Our target is SPIN, the myeloperoxidase inhibitor of Staphylococcus aureus: GSTGSKCYSQNGLVLHCDANFLEHELSYIDVLLDKNADQATKDNLRSYFADKGLHSIKDIINKAKQDGFDVSKYEHVK

Our starting binder is an antibody Fv: VH: EVQLVESGGGLVQPGGSLRLSCAASGFTLGEYAMHWVRQAPGKGLEWVASIHTKLSLIYYADSVKGRFTISADTSKNTAYLQMNSLRAEDTAVYYCARQRLRGLAYWGQGTLVTVSS VL: DIQMTQSPSSLSASVGDRVTITCRASQRLDDYRYVAWYQQKPGKAPKLLIYSDTSLQSGVPSRFSGSRSGTDFTLTISSLQPEDFATYYCQQGSHTSPSTFGQGTKVEIK

Predicted complex (target, then binder):
Amino acid sequence: GSTGSKCYSQNGLVLHCDANFLEHELSYIDVLLDKNADQATKDNLRSYFADKGLHSIKDIINKAKQDGFDVSKYEHVK
Amino acid sequence: EVQLVESGGGLVQPGGSLRLSCAASGFTLGEYAMHWVRQAPGKGLEWVASIHTKLSLIYYADSVKGRFTISADTSKNTAYLQMNSLRAEDTAVYYCARQRLRGLAYWGQGTLVTVSS
Amino acid sequence: DIQMTQSPSSLSASVGDRVTITCRASQRLDDYRYVAWYQQKPGKAPKLLIYSDTSLQSGVPSRFSGSRSGTDFTLTISSLQPEDFATYYCQQGSHTSPSTFGQGTKVEIK
């Protein structure tokens, strides 16, 4: 498949650019971890991150950490 | 610079309706959770409702559920609170606020709603 | 839903005093939830002081700090200043559920 070097945006969000994690994307992690959040919303977010090459919640959290965000609240996430 | 400006407050009789507006600038409204928080005269803060347009997340306080509707028009970068079946206890200054990370970092100046005969 | 019980409801203190305000959550907060602290002066909108339980908001003086222990969340002002006369609120929140505020603590400067 193609590398993460191309930039692609949808609805004003840069989806695939081998780009830094964005501050507002921390809210997406919280939604993905919430057992009561709508499944269709979670699936859309999973697809969004998969387009960036992030295929699990651990990958997403690790990318946030690499990019300088405080992810200590997620230390228990398997 | 992030700015939030509320409008639409005023005097209304019990049972009436009002629509509040929160005009946003300096950011794309649909990418962040927007909140309405109210404060009755001399009282504390009470959370009312929130919306995250991109994620399709909408929540209400029990005290307003069924009577108030939060919405947003991303083309106008504006959030709204439609308030129906107003009661005296809805009298308050209504603030809109934008969530940043894990806190409400940006607030408007507030708009006063008075529900009185 | 989660209630936040804030204490004390009011206090009087002198400039230089250490002031401590506590909020207790009615249950343990899930990891995606947070507690934030706000200052409000008369006639003004609230101002965020502490976010994500313990993190100091940009531009807020370092005399303000937040801590947590179990269901107890604490705001501390290490050396009270005259400009700290205000009412303080805690808030529990998330992106995926209703939010709640504590009832507030009024701090009066002697």
């Amino acid at each position: 498949g193609s590398t993460g070097s191309k930039c692609y945006s949808q609805n004003g969000l840069v989806l695939h650019c081998d780009a830094n994690f964005l501050e507002h994307e921390l809210s997406y992690i919280d939604v993905l971890l919430d057992k009561n959040a709508d499944q269709a919303t979670k699936d859309n977010l999973r697809s969004y991150f998969a387009d960036k090459g992030l295929h699990s919640i651990k990958d997403i959290i690790n990318k946030a950490k690499q990019d300088g965000f405080d992810v200590s609240k997620y230390e228990h996430v398997k | 610079e992030v700015q939030l400006v509320e409008s639409g407050g005023g005097l209304v009789q019990p049972g009436g309706s009002l629509r509040l507006s929160c005009a946003a600038s300096g950011f794309t409204l649909g990418e962040y959770a927007m909140h309405w928080v109210r404060q009755a005269p001399g009282k504390g803060l009470e959370w009312v409702a929130s919306i995250h347009t991109k994620l399709s997340l909408i929540y209400y306080a029990d005290s307003v559920k069924g009577r108030f509707t939060i919405s947003a028009d991303t083309s106008k970068n504006t959030a709204y609170l439609q308030m129906n079946s107003l009661r005296a206890e809805d009298t308050a200054v209504y603030y809109c606020a934008r969530q940043r990370l894990r806190g409400l970092a940006y607030w408007g100046q507030g708009t006063l709603v008075t529900v009185s005969s | 839903d989660i209630q936040m019980t804030q204490s004390p409801s009011s206090l009087s203190a002198s400039v230089g005093d250490r002031v401590t305000i506590t909020c207790r959550a009615s249950q343990r907060l899930d990891d995606y939830r947070y507690v934030a602290w706000y200052q409000q002066k008369p006639g003004k909108a609230p101002k965020l002081l502490i976010y994500s339980d313990t993190s100091l908001q940009s531009g807020v003086p370092s005399r303000f700090s937040g801590s947590r222990s179990g269901t107890d969340f604490t705001l501390t002002i290490s050396s009270l200043q005259p400009e700290d006369f205000a009412t303080y609120y805690c808030q529990q929140g998330s992106h995926t559920s209703p939010s709640t505020f504590g009832q507030g603590t009024k701090v009066e400067i002697k």

The site is mostly helical. It offers acidic Glu23, Asp30 and Asp34, hydrophobic Leu26, Tyr28, Val31 and Leu45, and a loop bearing Lys73 and Tyr74. Antibody residues are marked VH or VL, unmarked ones belong to SPIN, and numbering is sequential along each chain. Every structure and binding outcome here comes from computation rather than experiment.

## VH Leu55 to Ala

We begin in CDR-H2 by swapping VH Leu55 to Ala. The leucine rests against Tyr28 and Leu45 and makes a backbone hydrogen bond to Thr41. In this mutant, the predicted hold on SPIN is weaker. No reliable pose emerges, but alanine is plausibly too short to cover that hydrophobic patch.

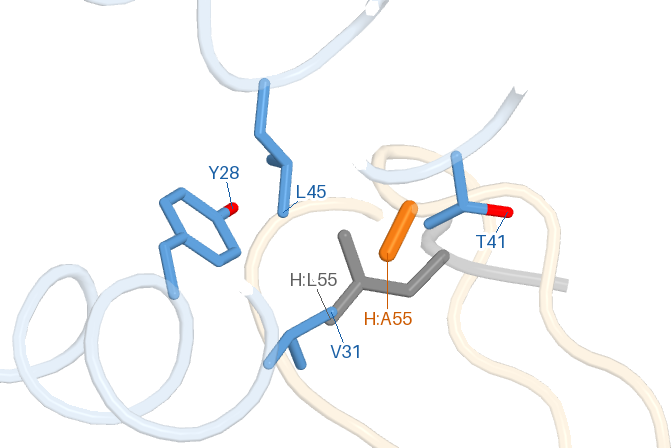
VH Leu55 to Ala, with the old side chain gray, the new one orange, and SPIN's Tyr28, Thr41 and Leu45 blue. In every panel, a dashed line is a polar contact in that particular model; the discussion ignores those that don't recur across predictions.

## VL Tyr34 to Ile

In CDR-L1, VL Tyr34 only grazes Lys73, and we swap it to Ile. Against the starting design, this mutant ranks lower for predicted binding. Its placement is uncertain, and so faint a contact doesn't explain the loss.

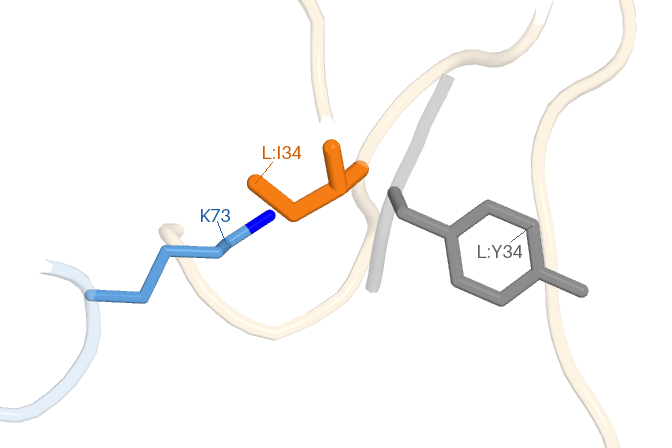
VL Tyr34 to Ile near Lys73, overlaid on the earlier pose.

## VL Asp31 to Glu

In the same loop, VL Asp31 brushes Lys73 and His76. With Glu there, the binder is predicted to grip about the same. The longer side chain reaches Leu33 and Val77 to no evident benefit, so aspartate stays.

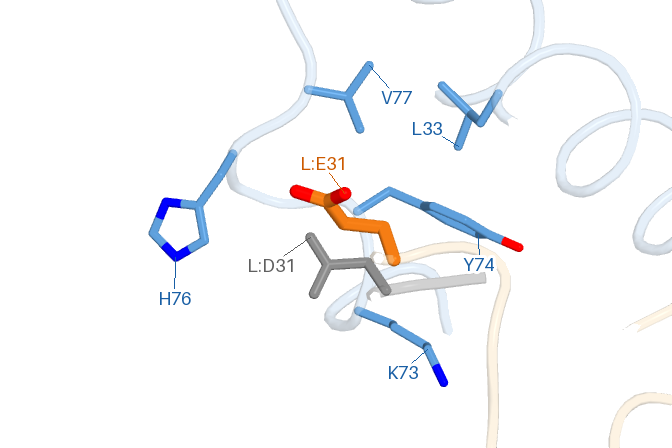
VL Asp31 to Glu among Leu33, Lys73, His76 and Val77.

## VH Leu55 to Tyr

Now we swap VH Leu55 to Tyr, where it meets Tyr28, Leu45 and Thr41. This mutant is expected to bind less avidly than the starting design. It has no dependable pose; perhaps the ring is too bulky for the space.

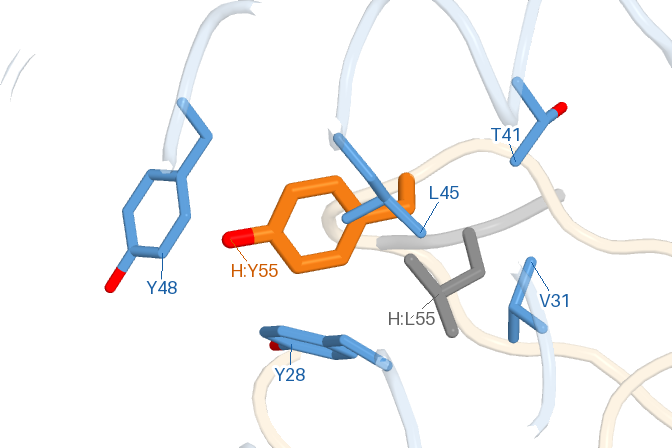
VH Leu55 to Tyr among Tyr28, Thr41, Leu45 and Tyr48.

## VH Glu31 to Asp

Over in CDR-H1, VH Glu31 hardly reaches His24. Swapping it to Asp is predicted to improve binding. The aspartate settles against His24, suggesting that the same charge fits better on a shorter side chain. This becomes the best design so far.

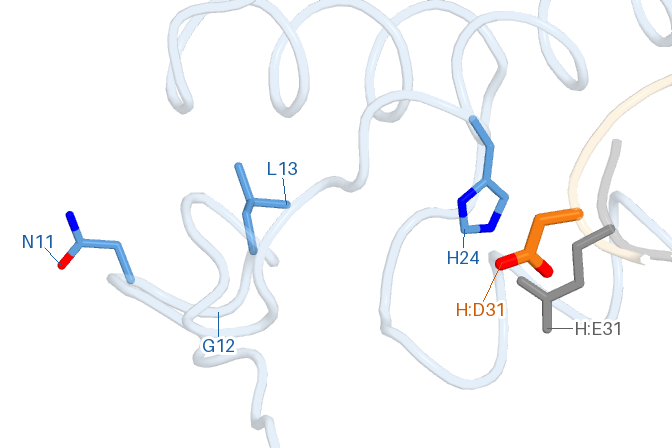
VH Glu31 to Asp near Asn11, Leu13 and His24.

## VH Arg102 to Val

In CDR-H3, VH Arg102 forms a salt bridge with Asp30 but lies near the positive Lys73. We swap it to Val, and the modelled hold is essentially unchanged. Valine makes no lasting contact, while VL Tyr34 gains a hydrogen bond to Lys73. That bond and the relief of charge repulsion may offset the lost bridge. We keep arginine.

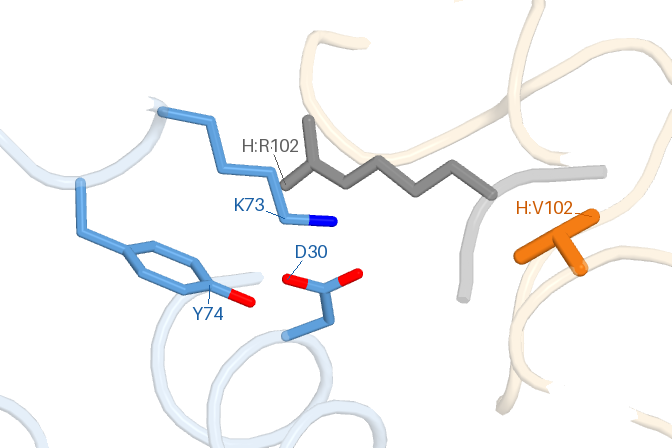
VH Arg102 to Val beside Asp30, Lys73 and Tyr74.

## VL Tyr32 to Arg

Back in CDR-L1, we swap VL Tyr32 to Arg. The tyrosine lies against Asp34 and hydrogen bonds to Asn36. Compared with the best design so far, the mutant ranks about equally for predicted binding. Arginine touches Leu33 and Asp34, and VH Leu55 regains a backbone hydrogen bond to Thr41. No salt bridge to Asp34 appears, which may be why the charge adds little. The swap is set aside.

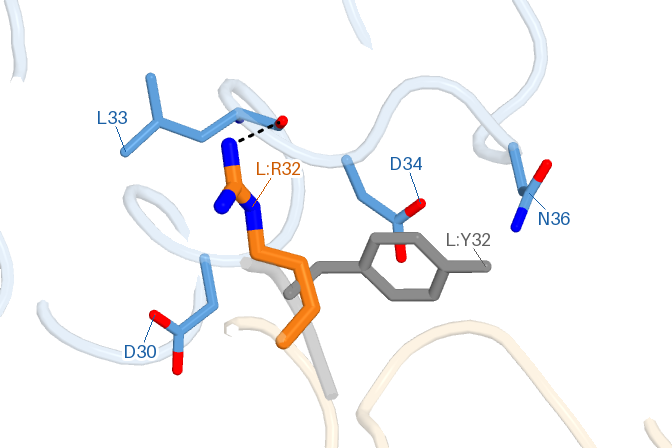
VL Tyr32 to Arg beside Leu33, Asp34 and Asn36.

## VH Leu55 to Tyr, with VH Asp31

With VH Asp31 in place, we repeat VH Leu55 to Tyr at the contact with Tyr28 and Leu45. The binder's computed grip is far worse. No convincing pose is found, consistent with a rigid ring crowding this patch.

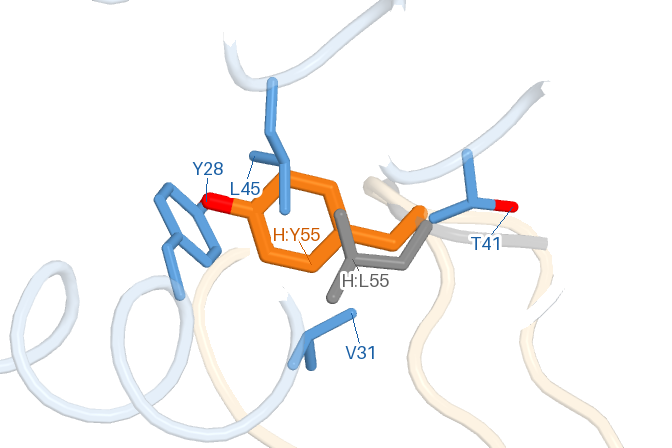
VH Leu55 to Tyr near Tyr28 and Leu45, overlaid on the earlier pose.

## VH Arg102 to Pro

Next is VH Arg102 to Pro, replacing the side chain that pairs with Asp30 beside Lys73. This mutant is expected to bind far less avidly than the best design so far, and it cannot be placed reliably. Since valine is tolerated, the likely trouble is that proline constrains the backbone and distorts CDR-H3.

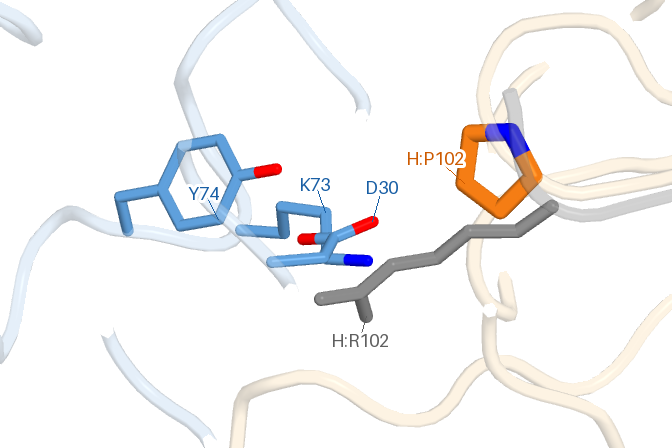
VH Arg102 to Pro beside Asp30, Lys73 and Tyr74.

## VL Tyr32 to Asn

We return to VL Tyr32, which touches Asp34 and hydrogen bonds to Asn36, and swap it to Asn. In the prediction, this improves binding. Asparagine stays against Asp34 and now hydrogen bonds to it, so its short amide seems well placed to donate to that carboxylate. We carry it forward alongside VH Asp31.

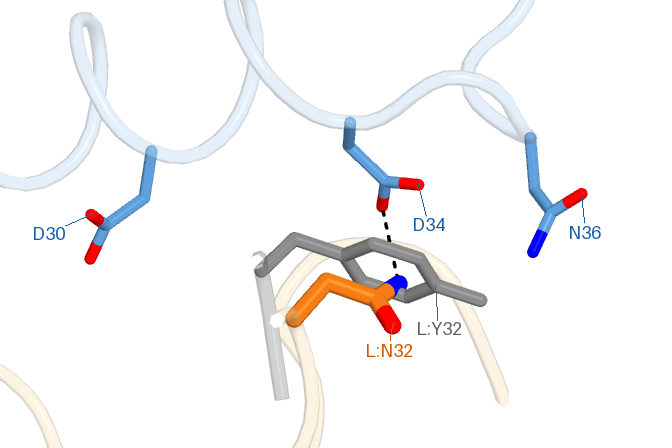
VL Tyr32 to Asn beside Asp30, Asp34 and Asn36.

## VL His95 to Asn

In CDR-L3, VL His95 lies across Ser27, Asp30 and Val31 and hydrogen bonds to Asp30. When we swap it to Asn, the predicted hold is weaker. Only the Val31 contact survives. The smaller amide probably cannot span the helical turn as the ring does, and histidine stays.

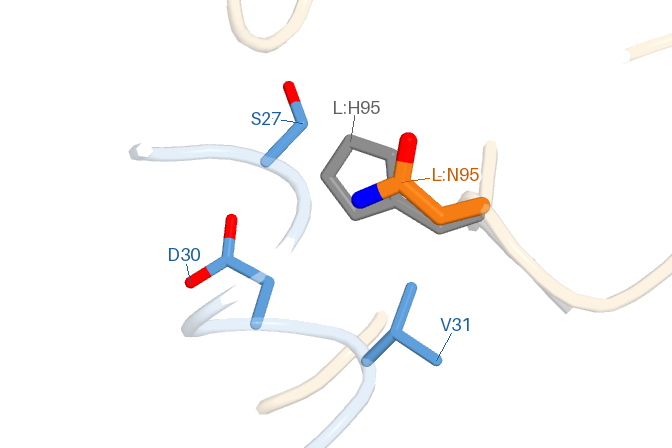
VL His95 to Asn beside Ser27, Asp30 and Val31.

## VH Lys54 to Ser

In CDR-H2, we swap VH Lys54, which just skims Tyr28, to Ser. The mutant ranks about level with the best design so far for computed binding. Serine finds no steady partner, suggesting that this position contributes little. We retain lysine.

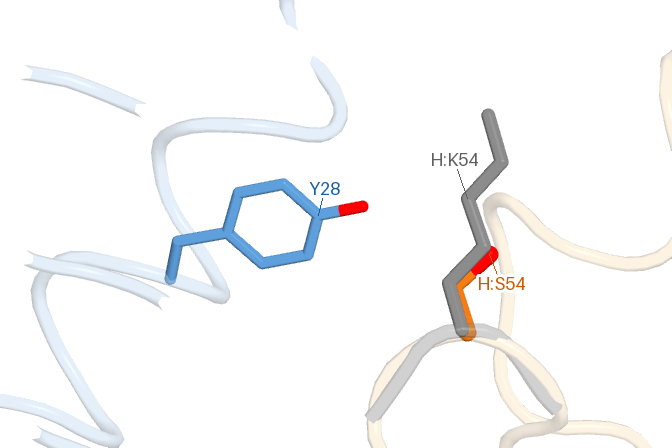
VH Lys54 to Ser near Tyr28.

## VH Leu101 to Phe

In CDR-H3, VH Leu101 sits against Leu26. With Phe in its place, the binder is predicted to grip better. The ring touches both Leu26 and Tyr74, while Glu23 gains a hydrogen bond from VH Tyr32 and a salt bridge from VH Arg98. The broader hydrophobic contact may seat the loop so that these polar pairs can form. This swap joins the best design so far.

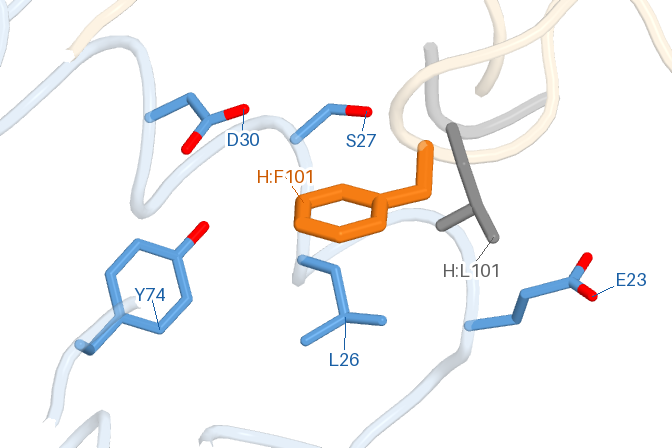
VH Leu101 to Phe among Glu23, Leu26 and Tyr74.

## VL Asn32 to Arg

Now we swap VL Asn32, which touches and hydrogen bonds to Asp34, to Arg. The mutant is expected to bind less avidly than the best design so far. Arginine still touches Asp34 but loses the hydrogen bond. Geometry seems to matter more here than opposite charge, and asparagine stays.

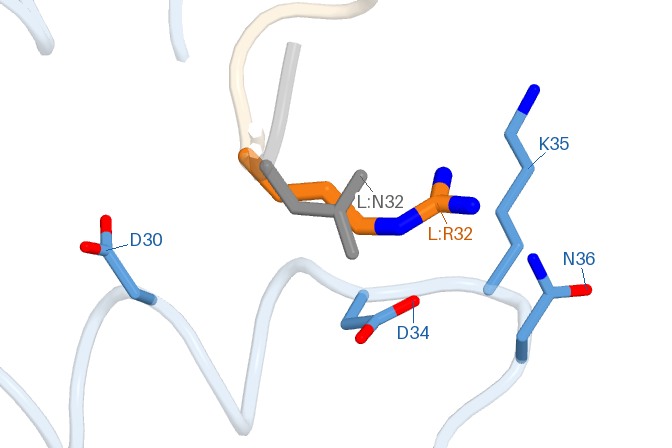
VL Asn32 to Arg beside Asp34, Lys35 and Asn36.

## VH Arg102 to Asn

We swap VH Arg102, the salt bridge partner of Asp30, to Asn. This is predicted to impair binding severely. Asparagine holds no stable contact, Glu23 loses its bonds to VH Tyr32 and VH Arg98, and VH Phe101 leaves Tyr74. Because valine gives up the same bridge harmlessly in an earlier design, the cost may lie in this wider loosening around CDR-H3.

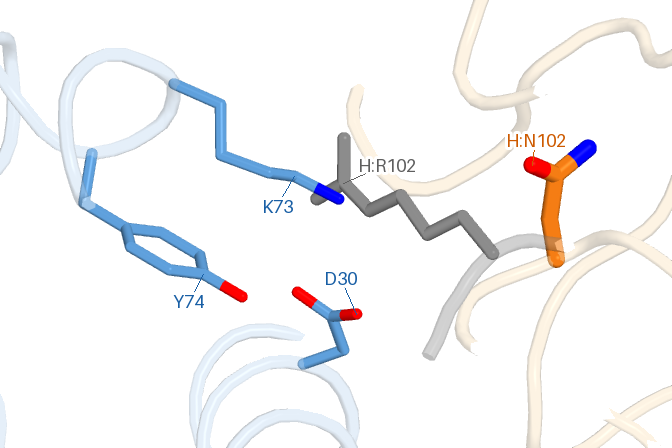
VH Arg102 to Asn beside Asp30, Lys73 and Tyr74.

## VH Lys54 to Ser, with VH Phe101

We revisit VH Lys54 to Ser, with the lysine still at the fringe of Tyr28. The modelled hold is about the same. Serine also just grazes that ring, as we might expect at a peripheral position, and the swap is not kept.

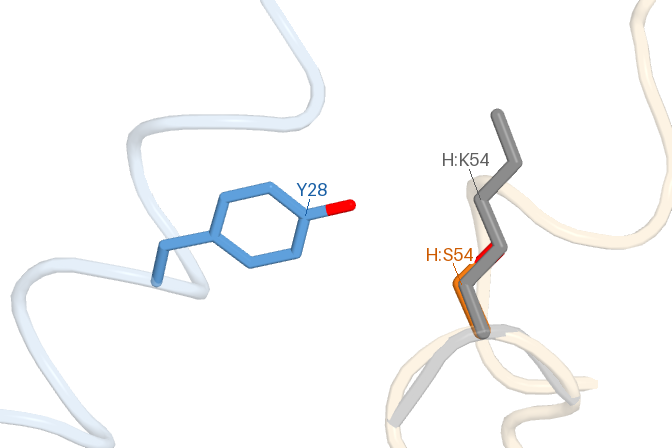
VH Lys54 to Ser beside Tyr28.

## VH Leu55 to Tyr, with VH Phe101

In the current design, VH Leu55 still rests on Tyr28 and Leu45, and we again swap it to Tyr. Against the best design so far, it ranks far lower for predicted binding. No trustworthy pose emerges, so the gains elsewhere apparently cannot rescue a poor fit here.

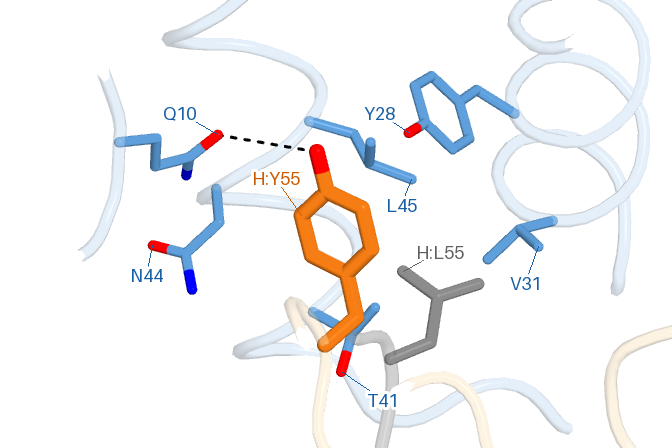
VH Leu55 to Tyr among Tyr28, Asn44 and Leu45.

## VH Leu55 to Gln

Swapping VH Leu55 to Gln offers Tyr28 and Leu45 a polar side chain of similar size. With it, the predicted grip is far worse. The pose is unresolved, but an amide probably makes a poor partner for this hydrophobic surface.

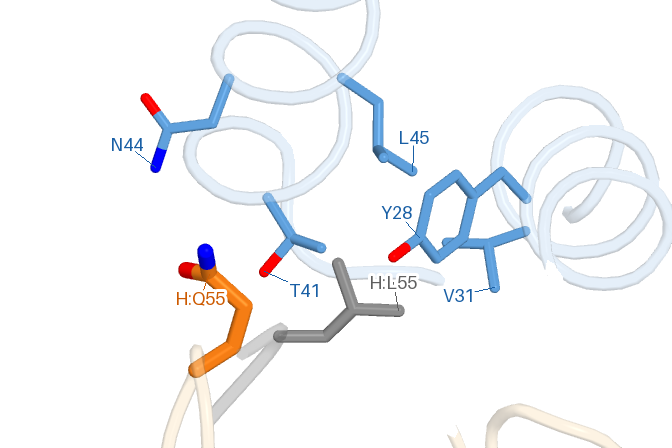
VH Leu55 to Gln near Tyr28 and Leu45, overlaid on the earlier pose.

## What SPIN wants from a binder

The best design overall combines VH Glu31 to Asp, VL Tyr32 to Asn and VH Leu101 to Phe: VH: EVQLVESGGGLVQPGGSLRLSCAASGFTLGDYAMHWVRQAPGKGLEWVASIHTKLSLIYYADSVKGRFTISADTSKNTAYLQMNSLRAEDTAVYYCARQRFRGLAYWGQGTLVTVSS VL: DIQMTQSPSSLSASVGDRVTITCRASQRLDDNRYVAWYQQKPGKAPKLLIYSDTSLQSGVPSRFSGSRSGTDFTLTISSLQPEDFATYYCQQGSHTSPSTFGQGTKVEIK

Its predicted binding is far better than the starting design's, with moderate confidence in the modelled interface.

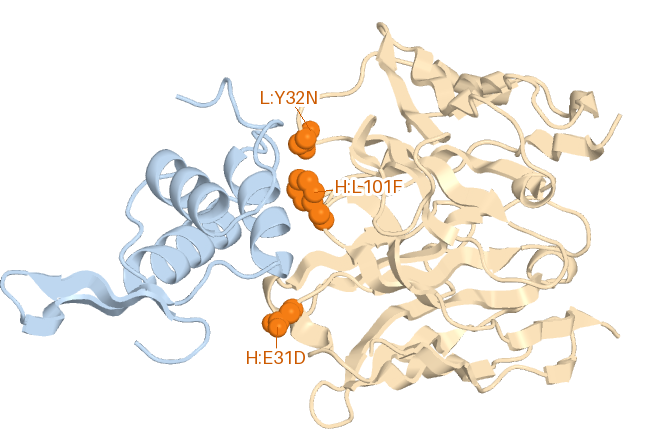
The final complex, with SPIN pale blue, the binder pale orange and the changed side chains as orange spheres.

The predictions favor two hydrophobic anchors: VH Leu55 on Tyr28 and Leu45, and aromatic VH Phe101 on Leu26 and Tyr74. Around them, they favor polar side chains of suitable reach, with VH Asp31 at His24, VL Asn32 at Asp34 and VL His95 at Asp30. Arginines meet the acidic residues, VH Arg98 and VH Arg100 at Glu23 and VH Arg102 at Asp30, though the first two are never swapped and the third can give way to valine in an earlier design.

The same predictions argue against small, bulky aromatic or polar replacements for VH Leu55, proline or asparagine for VH Arg102, isoleucine for VL Tyr34, and asparagine for VL His95. And opposite Asp34, they favor a short, well-placed hydrogen bond donor over a long, positively charged side chain.